The target is uracil-DNA glycosylase from Staphylococcus aureus: MEWSQIFHDITTKHDFKAMHDFLEKEYSTAIVYPDRENIYQAFDLTPFENIKVVILGQDPYHGPNQAHGLAFSVQPNAKFPPSLRNMYKELADDIGCVRQTPHLQDWAREGVLLLNTVLTVRQGEANSHRDIGWETFTDEIIKAVSDYKEHVVFILWGKPAQQKIKLIDTSKHCIIKSVHPSPLSAYRGFFGSKPYSKANAYLESVGKSPINWCESEA

Our starting design is a helical minibinder of 79 residues: NEFEKLLANLSDKNPEKVAERMLAAYRKYGGKEFKALVEKPLMDLEEKDPVQFIKLVDVLFDLFEKNGVDTEELFAGID

Predicted structure:
């Protein structure tokens, strides 16, 4: 099963013309993130057959030089967003490694689908492209991963992500959930949640190779 | 002006008083506007004084939840 087959099935089942028309207008009349060529980068970097872990985000970062198509990830020279800083603090506590880059391309290539539920945003306006059709599309992606894969780890931070559990066959897949890594919630249960080692323990228990969450020290 | 007063008091030694002001602001502005008003000041406090930030957020979440506000939903997606 490849992404092209899955995308075709989704667009046969749902009509996304209104969403596409809206996005054409937005990209031509406003500043929209990520750049159009990067909207689907999570799927390009994580082939469907390679998925081991899914991490859900909400919508892209809405500032310049940030979003590039992977949830939580920012461009290599960007300032770390607060949630990503806390993700790396937990990584150090959980596994003992430090990452210098805010870019998560290597996680995606390891089989981590870094999926926002909304794939575009207007500059400066968080959630501005909510309810235009993206959630229908990304819900079908989550269902397809659940239906066609086995033993995938879904990491679901915060209540909006956890509401997607209803789309996941929990008899087939592993759910790891905690509060969100945002500083507003992280010390109330994200720190100490050990999502990285838990994901790897599950993958190993089902005969899959673990994710290398670390990077080489510079 | 009210927003500036809220900002000036985020580091107040009495986090319960700050949390009650924030609850009053939440009731006045509603969840979406309240979130927009406090997001940057709270992130600035976290960067400047993380110990005070942790104290405030703990009290804030407990107070809001006691008053029927779902803090995870309210603050979802803040970065």
């Amino acid at each position: 099963m490849e992404w092209s087959q899955i995308f075709h099935d989704i667009t046969t089942k749902h009509d996304f013309k209104a969403m596409h028309d809206f996005l054409e207008k937005e990209y031509s009349t406003a500043i929209v993130y990520p750049d159009r060529e990067n909207i689907y980068q999570a799927f390009d970097l994580t082939p469907f057959e390679n998925i081991k872990v899914v991490i859900l985000g909400q919508d892209p970062y809405h500032g310049p030089n940030q979003a590039h198509g992977l949830a939580f990830s920012v461009q290599p020279n960007a300032k770390f967003p607060p949630s990503l800083r806390n993700m790396y603090k937990e990584l150090a506590d959980d596994i003992g490694c430090v990452r210098q880059t805010p870019h998560l391309q290597d996680w995606a290539r390891e089989g981590v689908l870094l999926l926002n539920t909304v794939l575009t945003v207007r500059q400066g306006e968080a959630n501005s492209h909510r309810d235009i059709g993206w959630e229908t599309f990304t819900d079908e992606i989550i269902k397809a991963v659940s239906d066609y894969k086995e033993h995938v780890v879904f990491i679901l931070w915060g209540k909006p992500a956890q509401q997607k559990i209803k789309l996941i066959d929990t008899s087939k897949h592993c759910i790891i959930k905690s509060v969100h890594p945002s500083p507003l919630s992280a010390y109330r249960g994200f720190f100490g949640s050990k999502p990285y080692s838990k994901a790897n323990a599950y993958l190993e228990s089902v005969g899959k190779s673990p994710i290398n969450w670390c990077e080489s020290e510079a | 002006n009210e927003f500036e007063k809220l900002l000036a008091n985020l580091s107040d030694k009495n986090p319960e008083k700050v949390a009650e002001r924030m609850l009053a602001a939440y009731r006045k502005y509603g969840g979406k506007e309240f979130k927009a008003l406090v997001e940057k000041p709270l992130m600035d406090l976290e960067e400047k004084d993380p110990v005070q930030f942790i104290k405030l957020v703990d009290v804030l979440f407990d107070l809001f939840e006691k008053n029927g506000v779902d803090t995870e939903e309210l603050f979802a997606g803040i970065d």

The site is built mostly from target loops and short stretches of helix. Pro82, Pro183, Leu184 and Tyr187 offer a largely nonpolar surface, accompanied by the positive charges of Lys79, Arg85, Lys159 and Arg188. The binder meets them with its third, fourth and fifth helices and the adjoining loops.

Nothing here is measured: every structure and every outcome is computed. Each trial modifies the best design so far, which we call the reference.

## Trial 1: positions 46 and 78

As a variant of the starting design, Glu46→Gln + Ile78→Thr is predicted to be an equally effective binder. Gln46 still rests on the target's Pro183, and the salt bridge to target Arg85 passes to the binder's Glu47, which may cushion the loss of charge. Position 78 leaves the target's Ser182 and Leu184 for Asp59. We keep the starting design as the reference.

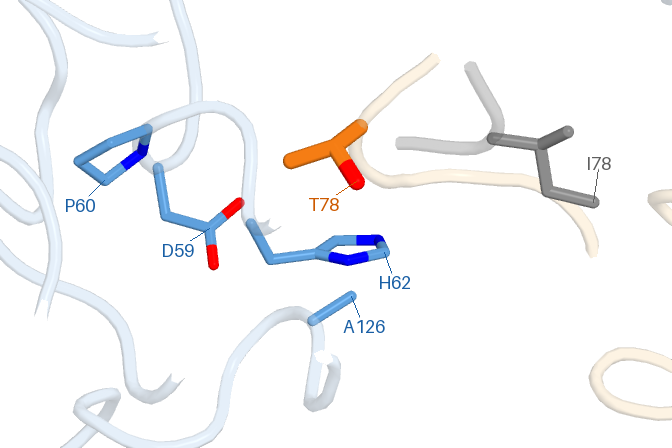
Ile78→Thr, with the old binder laid onto the new pose, the old side chain gray, the new one orange, and target Asp59, Pro60, His62 and Ala126 blue. Here and below, any dashes link polar atoms that lie close in one sampled model; the text follows the consensus of the predictions, so the two can differ.

## Trial 2: position 54

The binder is changed by Ile54→Ser, and what follows is a predicted impairment of binding. Isoleucine lies against the ring of target Tyr187, which the small, polar serine hardly reaches. The binder's Asp58 and Asp62 also lose, respectively, a hydrogen bond and a salt bridge to target Arg188. Nonpolar bulk here probably helps seat the fourth helix, and Ile54 stays.

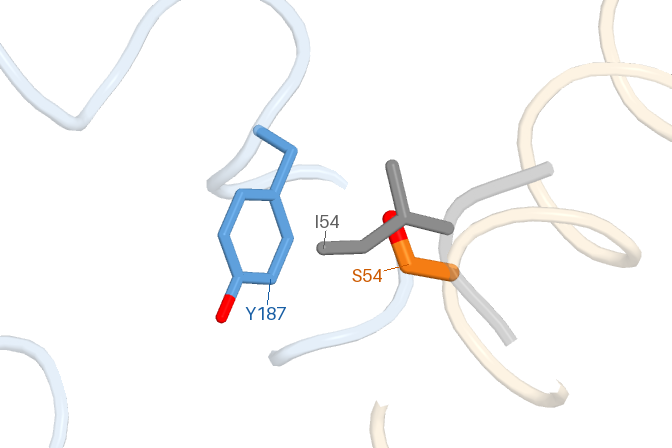
Ile54→Ser beside target Tyr187.

## Trial 3: position 43

Introduced into the binder, Met43→Asp leaves the predicted affinity about the same. Methionine covers the target's Pro82, Pro183 and Leu184, whereas aspartate pairs with target Arg188 in a different binding pose. Because the binder has moved, we cannot conclude that the original nonpolar patch accepts a charge. The reference stands.

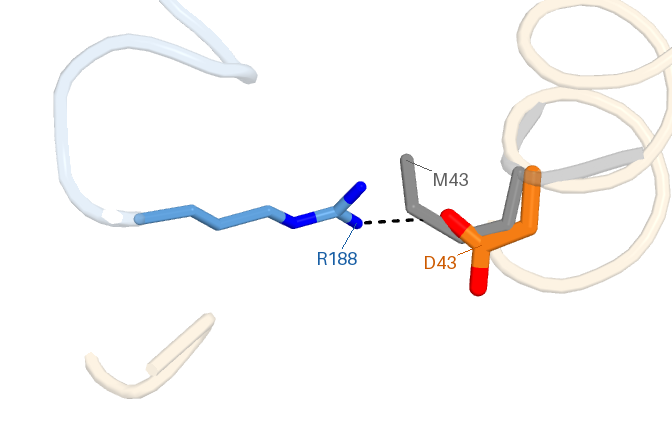
Met43→Asp with target Arg188, the old binder laid onto the new pose.

## Trial 4: position 79

The Asp79→Tyr variant is expected to bind about as well as the reference. Aspartate hydrogen-bonds to the side chain and backbone of target Ser83. Tyrosine instead bonds to the backbone of target Asp59 and leans on the target's Tyr61 and His180. With other contacts shifting too, gains and losses seem to cancel, and we keep Asp79.

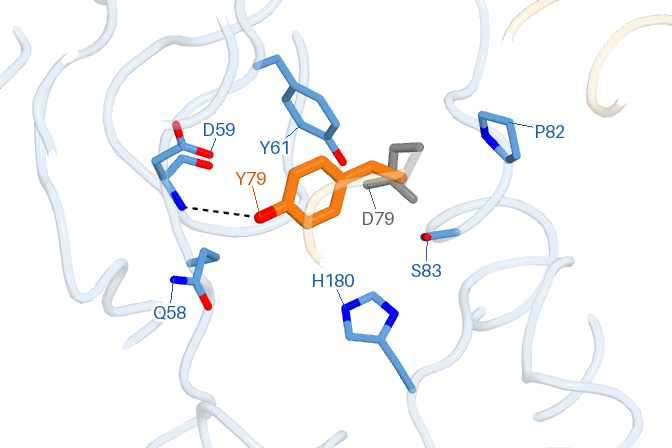
Asp79→Tyr among target residues including Asp59, Tyr61, Ser83 and His180.

## Trial 5: position 78

Now the binder receives Ile78→Arg, with no net effect on predicted binding. Isoleucine touches target Leu184 and has a backbone hydrogen bond with target Ser182; arginine lies against target Tyr187. The pose differs, so this looks like an alternative arrangement of similar quality, and it is not carried forward.

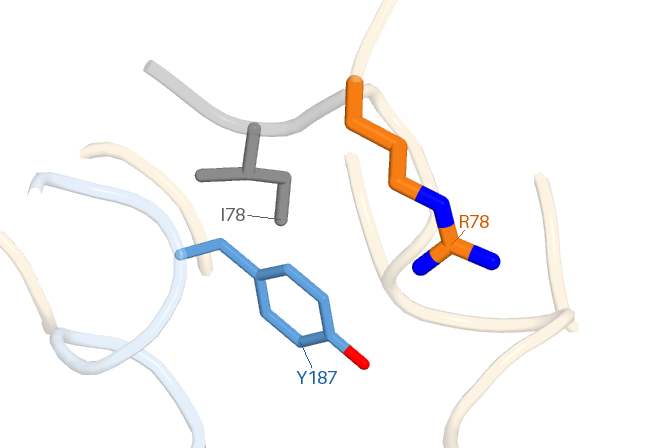
Ile78→Arg with target Tyr187, the old binder laid onto the new pose.

## Trial 6: positions 46 and 58

Introduced together, Glu46→Tyr + Asp58→Phe improve the predicted affinity. Position 46 gives up its salt bridge to target Arg85 and now covers Pro82 as well as Pro183. Position 58 trades its polar bonds with target Arg188 for packing against that residue and Tyr187. Meanwhile the binder's Glu47 switches from target Lys79 to Arg85.

Aromatic rings suit proline rings and the flat face of arginine, which may explain the gain, although this trial cannot divide the credit. Both replacements enter the reference.

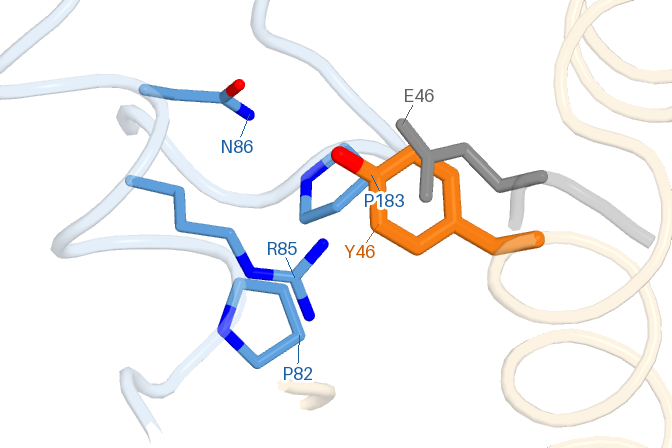
Glu46→Tyr with target Pro82, Arg85, Asn86 and Pro183.

## Trial 7: positions 43 and 58

As a variant of this new reference, Met43→Glu + Phe58→Gln is a weaker binder in the prediction. Glu43 loses methionine's hold on the target's Pro82 and Pro183, and the binder's Gln58 only grazes target Tyr187 and Arg188. The bridge from binder Glu47 to target Arg85 also goes. Stripping nonpolar surface from both places is a plausible cause, and we keep neither replacement.

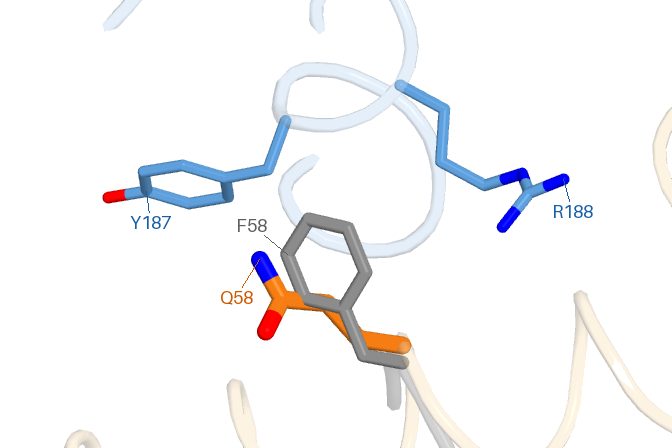
Phe58→Gln beside target Tyr187 and Arg188.

## Trial 8: positions 31 and 38

We change the binder by Gly31→Ala + Val38→Ala, and computed binding shows no net effect. Both positions lie in the third helix, without a lasting target contact before or after. Elsewhere, some packing against the target's Lys159 and Pro160 disappears at no evident cost. The reference is unchanged.

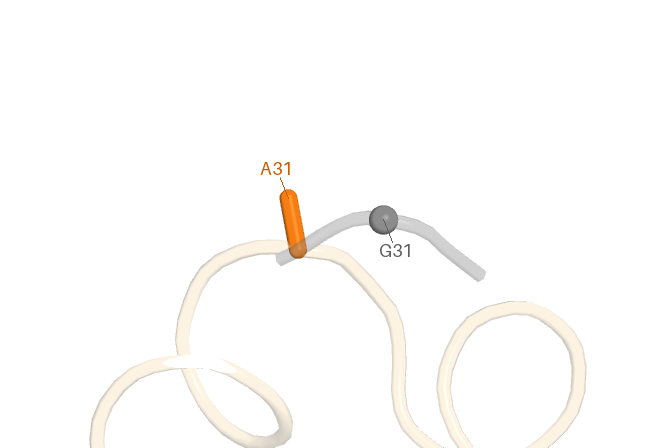
Gly31→Ala, with no target residue near enough to draw.

## Trial 9: positions 50 and 61

With Pro50→Leu + Phe61→Leu, the predicted affinity is improved. Both sit in the fourth helix. Proline makes no steady contact, but Leu50 reaches target Tyr187, joining the binder's Ile54 and Phe58. Leu61 keeps contact with target Arg188 while letting go of Leu184. Fuller coverage of the tyrosine may be what helps, and leucine generally suits a helix, but neither replacement is tested alone. We carry both forward.

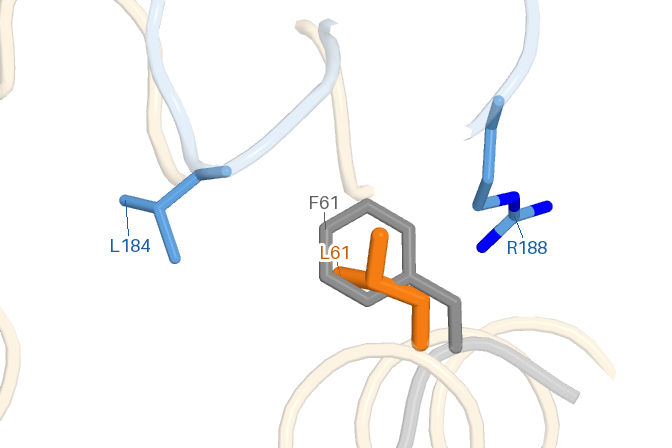
Phe61→Leu with target Leu184 and Arg188.

## Trial 10: position 46

The Tyr46→Phe variant is predicted to bind more weakly than the reference. Only a hydroxyl is removed, and either ring lies on the target's Pro82 and Pro183, so these contacts do not explain the loss. The binder's Met43 does slide from target Pro82 toward Leu184, hinting at altered seating. Tyr46 stays.

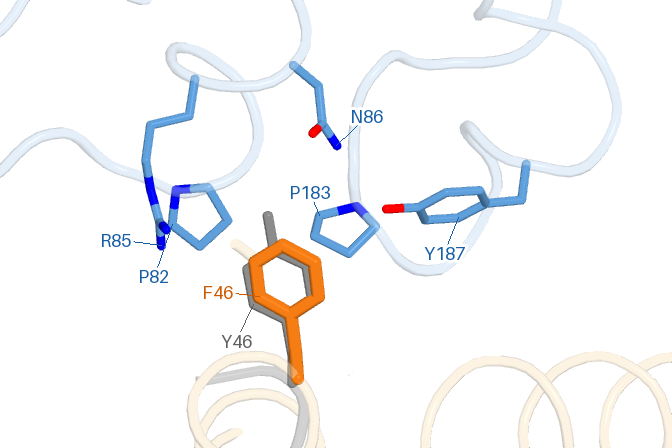
Tyr46→Phe with target Pro82, Arg85, Asn86, Pro183 and Tyr187.

## Trial 11: positions 44 and 58

The binder is changed by Asp44→Ser + Phe58→Asp, with no net effect expected on binding. Position 44 has no stable target partner in either form. Asp58 gives up the ring's packing but restores a salt bridge and a backbone hydrogen bond to target Arg188, which binder Asp62 also engages. Apparently this arginine can be served by either packing or opposite charge. We retain the reference.

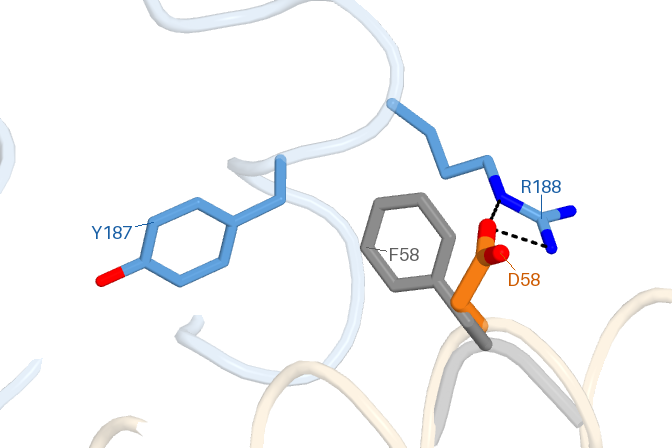
Phe58→Asp beside target Tyr187 and Arg188.

## Trial 12: positions 50 and 53

Introduced into the binder, Leu50→Met + Phe53→Thr give a predicted affinity that is severely compromised. Met50 only brushes target Tyr187, and Thr53 loses the phenyl ring's contact with target Pro183 and Leu184. Binder Met43 also slips off the target's prolines. A short, polar threonine probably cannot fill the ring's place at the center of the site, though both replacements may contribute. Neither is kept.

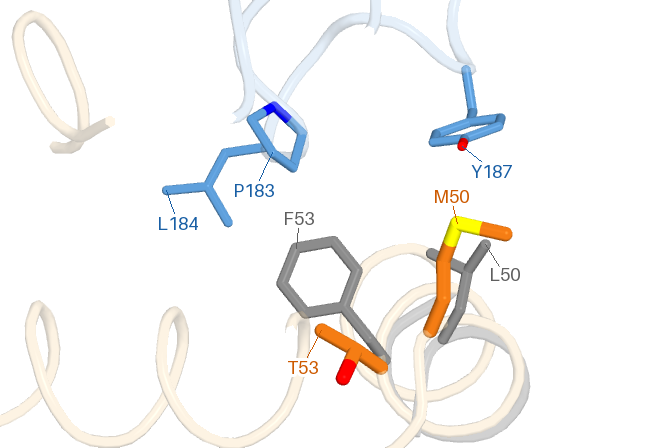
Leu50→Met + Phe53→Thr with target Pro183, Leu184 and Tyr187.

## Trial 13: positions 50 and 76

As a variant of the reference, Leu50→Tyr + Ala76→Thr is modelled as a far weaker binder. Tyr50 fails to keep leucine's contact with target Tyr187, and the fourth helix rearranges its contacts: Ile54 leaves that tyrosine, Val57 meets it, and Phe58 comes off target Arg188. In the binder's tail, Thr76 presses on target Gln58, which alanine scarcely reaches. The ring may fit poorly at position 50, but we cannot separate the two effects. The reference stands.

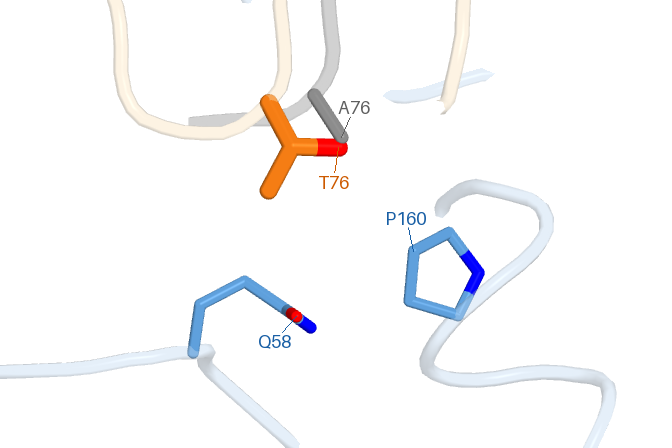
Ala76→Thr with target Gln58 and Pro160.

## Trial 14: position 70

We make the replacement Asp70→Trp, and what follows is a large impairment of predicted binding. This loop aspartate forms a salt bridge with target Lys159. Tryptophan spreads over the target's Lys159, Pro160 and Gln163 but cannot pair with the charge. Farther away, binder Met43 leaves the target's prolines, and binder Ile78 loses its bond to target Ser182. Lost charge, added bulk or both could be responsible. Asp70 stays.

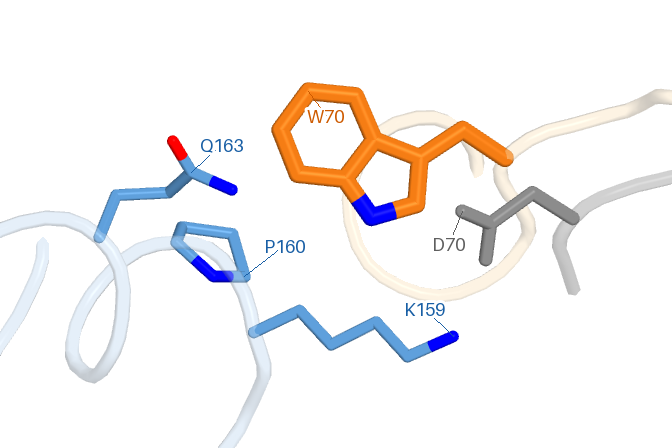
Asp70→Trp with target Lys159, Pro160 and Gln163.

## Trial 15: positions 76 and 79

Placed in the binder's tail, Ala76→Gln + Asp79→Phe sharply reduce the predicted affinity. Locally, things look attractive. Gln76 reaches beyond alanine to hydrogen-bond with target Gln58 and Asn127. Phe79 replaces aspartate's bonds to target Ser83 with backbone ones and covers Pro82, Pro183 and Leu184.

However, binder Phe53 loses target Leu184, binder Met43 loses Pro183, and the bridge from binder Asp70 to target Lys159 breaks. The tail may be gaining its contacts at the expense of more valuable ones. We keep the reference.

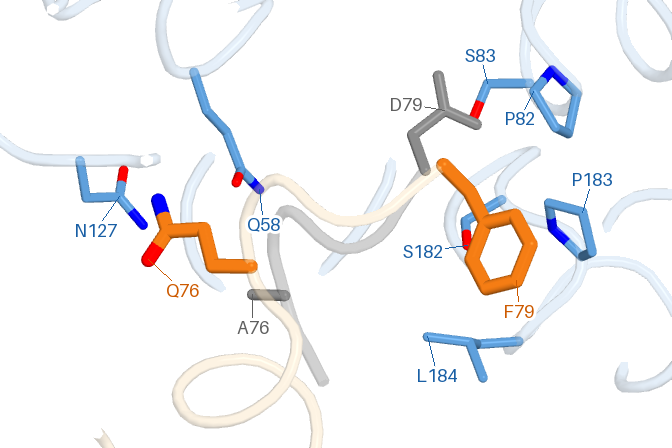
Ala76→Gln + Asp79→Phe among target residues including Gln58, Ser83, Asn127, Pro183 and Leu184.

## Trial 16: position 51

The Val51→Lys variant is predicted to be a slightly stronger binder. Neither residue makes a persistent target contact, so the contacts offer no explanation. Lysine does generally favor a helix more than valine, which might benefit the fourth helix. Lys51 joins the reference.

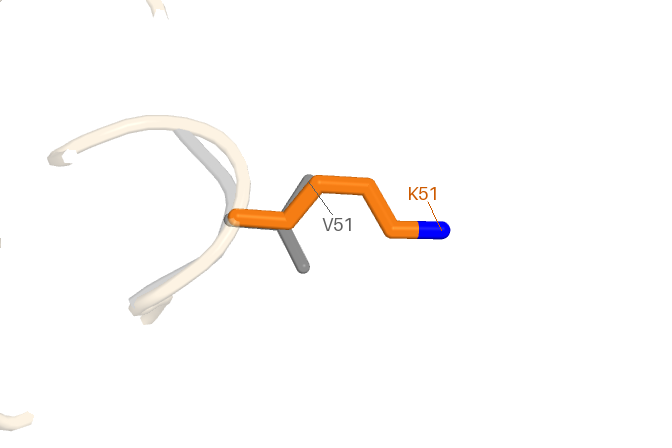
Val51→Lys, with no target residue near enough to draw.

## Trial 17: position 47

The binder is changed by Glu47→Trp, and predicted binding is essentially unaffected. A salt bridge to target Arg85 gives way to packing against the target's Lys79, Pro82 and Arg85. At the same time, binder Met43 and Leu50 lose touch with target Pro183 and Tyr187, respectively. It looks like an even trade, and Glu47 stays.

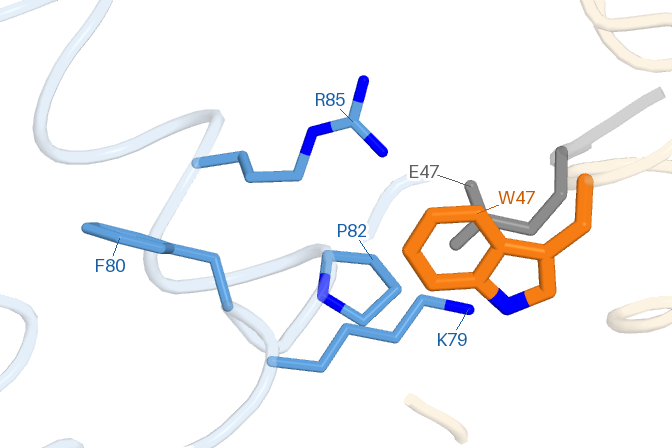
Glu47→Trp with target Lys79, Phe80, Pro82 and Arg85.

## Trial 18: positions 46 and 58

Introduced into the reference, Tyr46→Leu + Phe58→Asp compromise the computed affinity. Leu46 still touches the target's Pro82 and Pro183, and Asp58 again swaps packing for a salt bridge with target Arg188. But binder Met43 loses target Pro82, and binder Leu50 loses Tyr187. Since Asp58 is tolerated in trial 11 and removing Tyr46 hurts in trial 10, suspicion falls on the leucine, without proof. Neither replacement is kept.

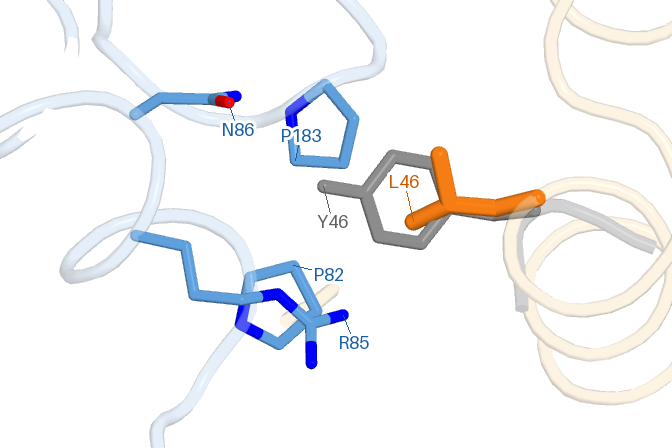
Tyr46→Leu with target Pro82, Arg85, Asn86 and Pro183.

## Trial 19: position 70

As a variant of the reference, Asp70→Glu is expected to be an equally effective binder. The longer side chain preserves the salt bridge to target Lys159, although binder Asp79 loses its hydrogen bonds to target Ser83. Set beside the tryptophan result, this suggests that an acid of either length suits the position. The reference is unchanged.

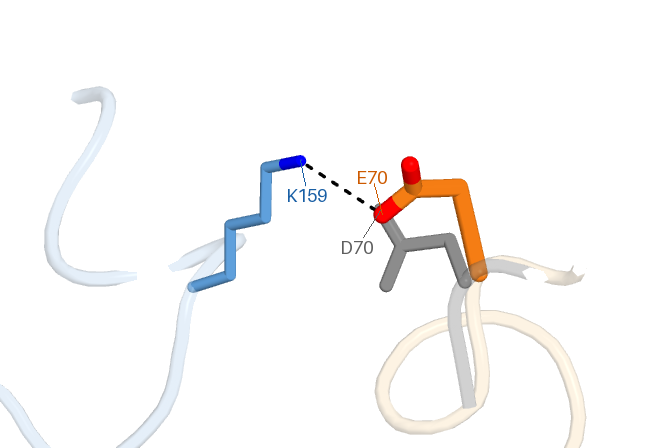
Asp70→Glu beside target Lys159.

## The resulting design and its lessons

The best design is the reference from trial 16, carrying Glu46→Tyr + Pro50→Leu + Val51→Lys + Asp58→Phe + Phe61→Leu. It is predicted to bind far better than the start, and its interface is modelled with confidence.

Here is its sequence: NEFEKLLANLSDKNPEKVAERMLAAYRKYGGKEFKALVEKPLMDLYEKDLKQFIKLVFVLLDLFEKNGVDTEELFAGID

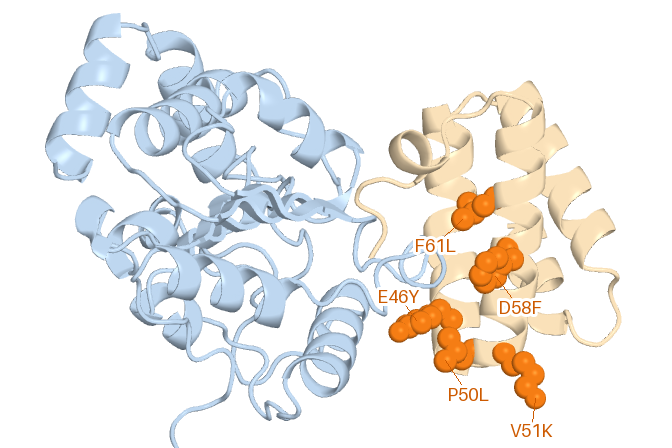
The whole final complex, with the target pale blue, the binder pale orange, and side chains that differ from the start as orange spheres.

So what does this target want? At the center, the predictions favor nonpolar cover. The binder's Phe53 lies on target Pro183 and Leu184, with binder Val57, Phe75 and Ile78 also around that leucine. The aliphatic Leu50 and Ile54 cover target Tyr187. Met43 and Tyr46 cover the target's prolines, and at position 46 tyrosine is preferred even to phenylalanine.

Around that center, the predictions favor an acid at binder position 70, facing target Lys159. There is more freedom near the target's Arg85 and Arg188, where binder positions 47 and 58 accept either an acid or an aromatic ring.

They argue against small polar residues in the central patch, against tryptophan at position 70 and, with less certainty, against methionine or tyrosine at position 50 and larger side chains at 76. Above all, they disfavor added bulk that wins local contacts while displacing the central packing and the salt bridge to target Lys159.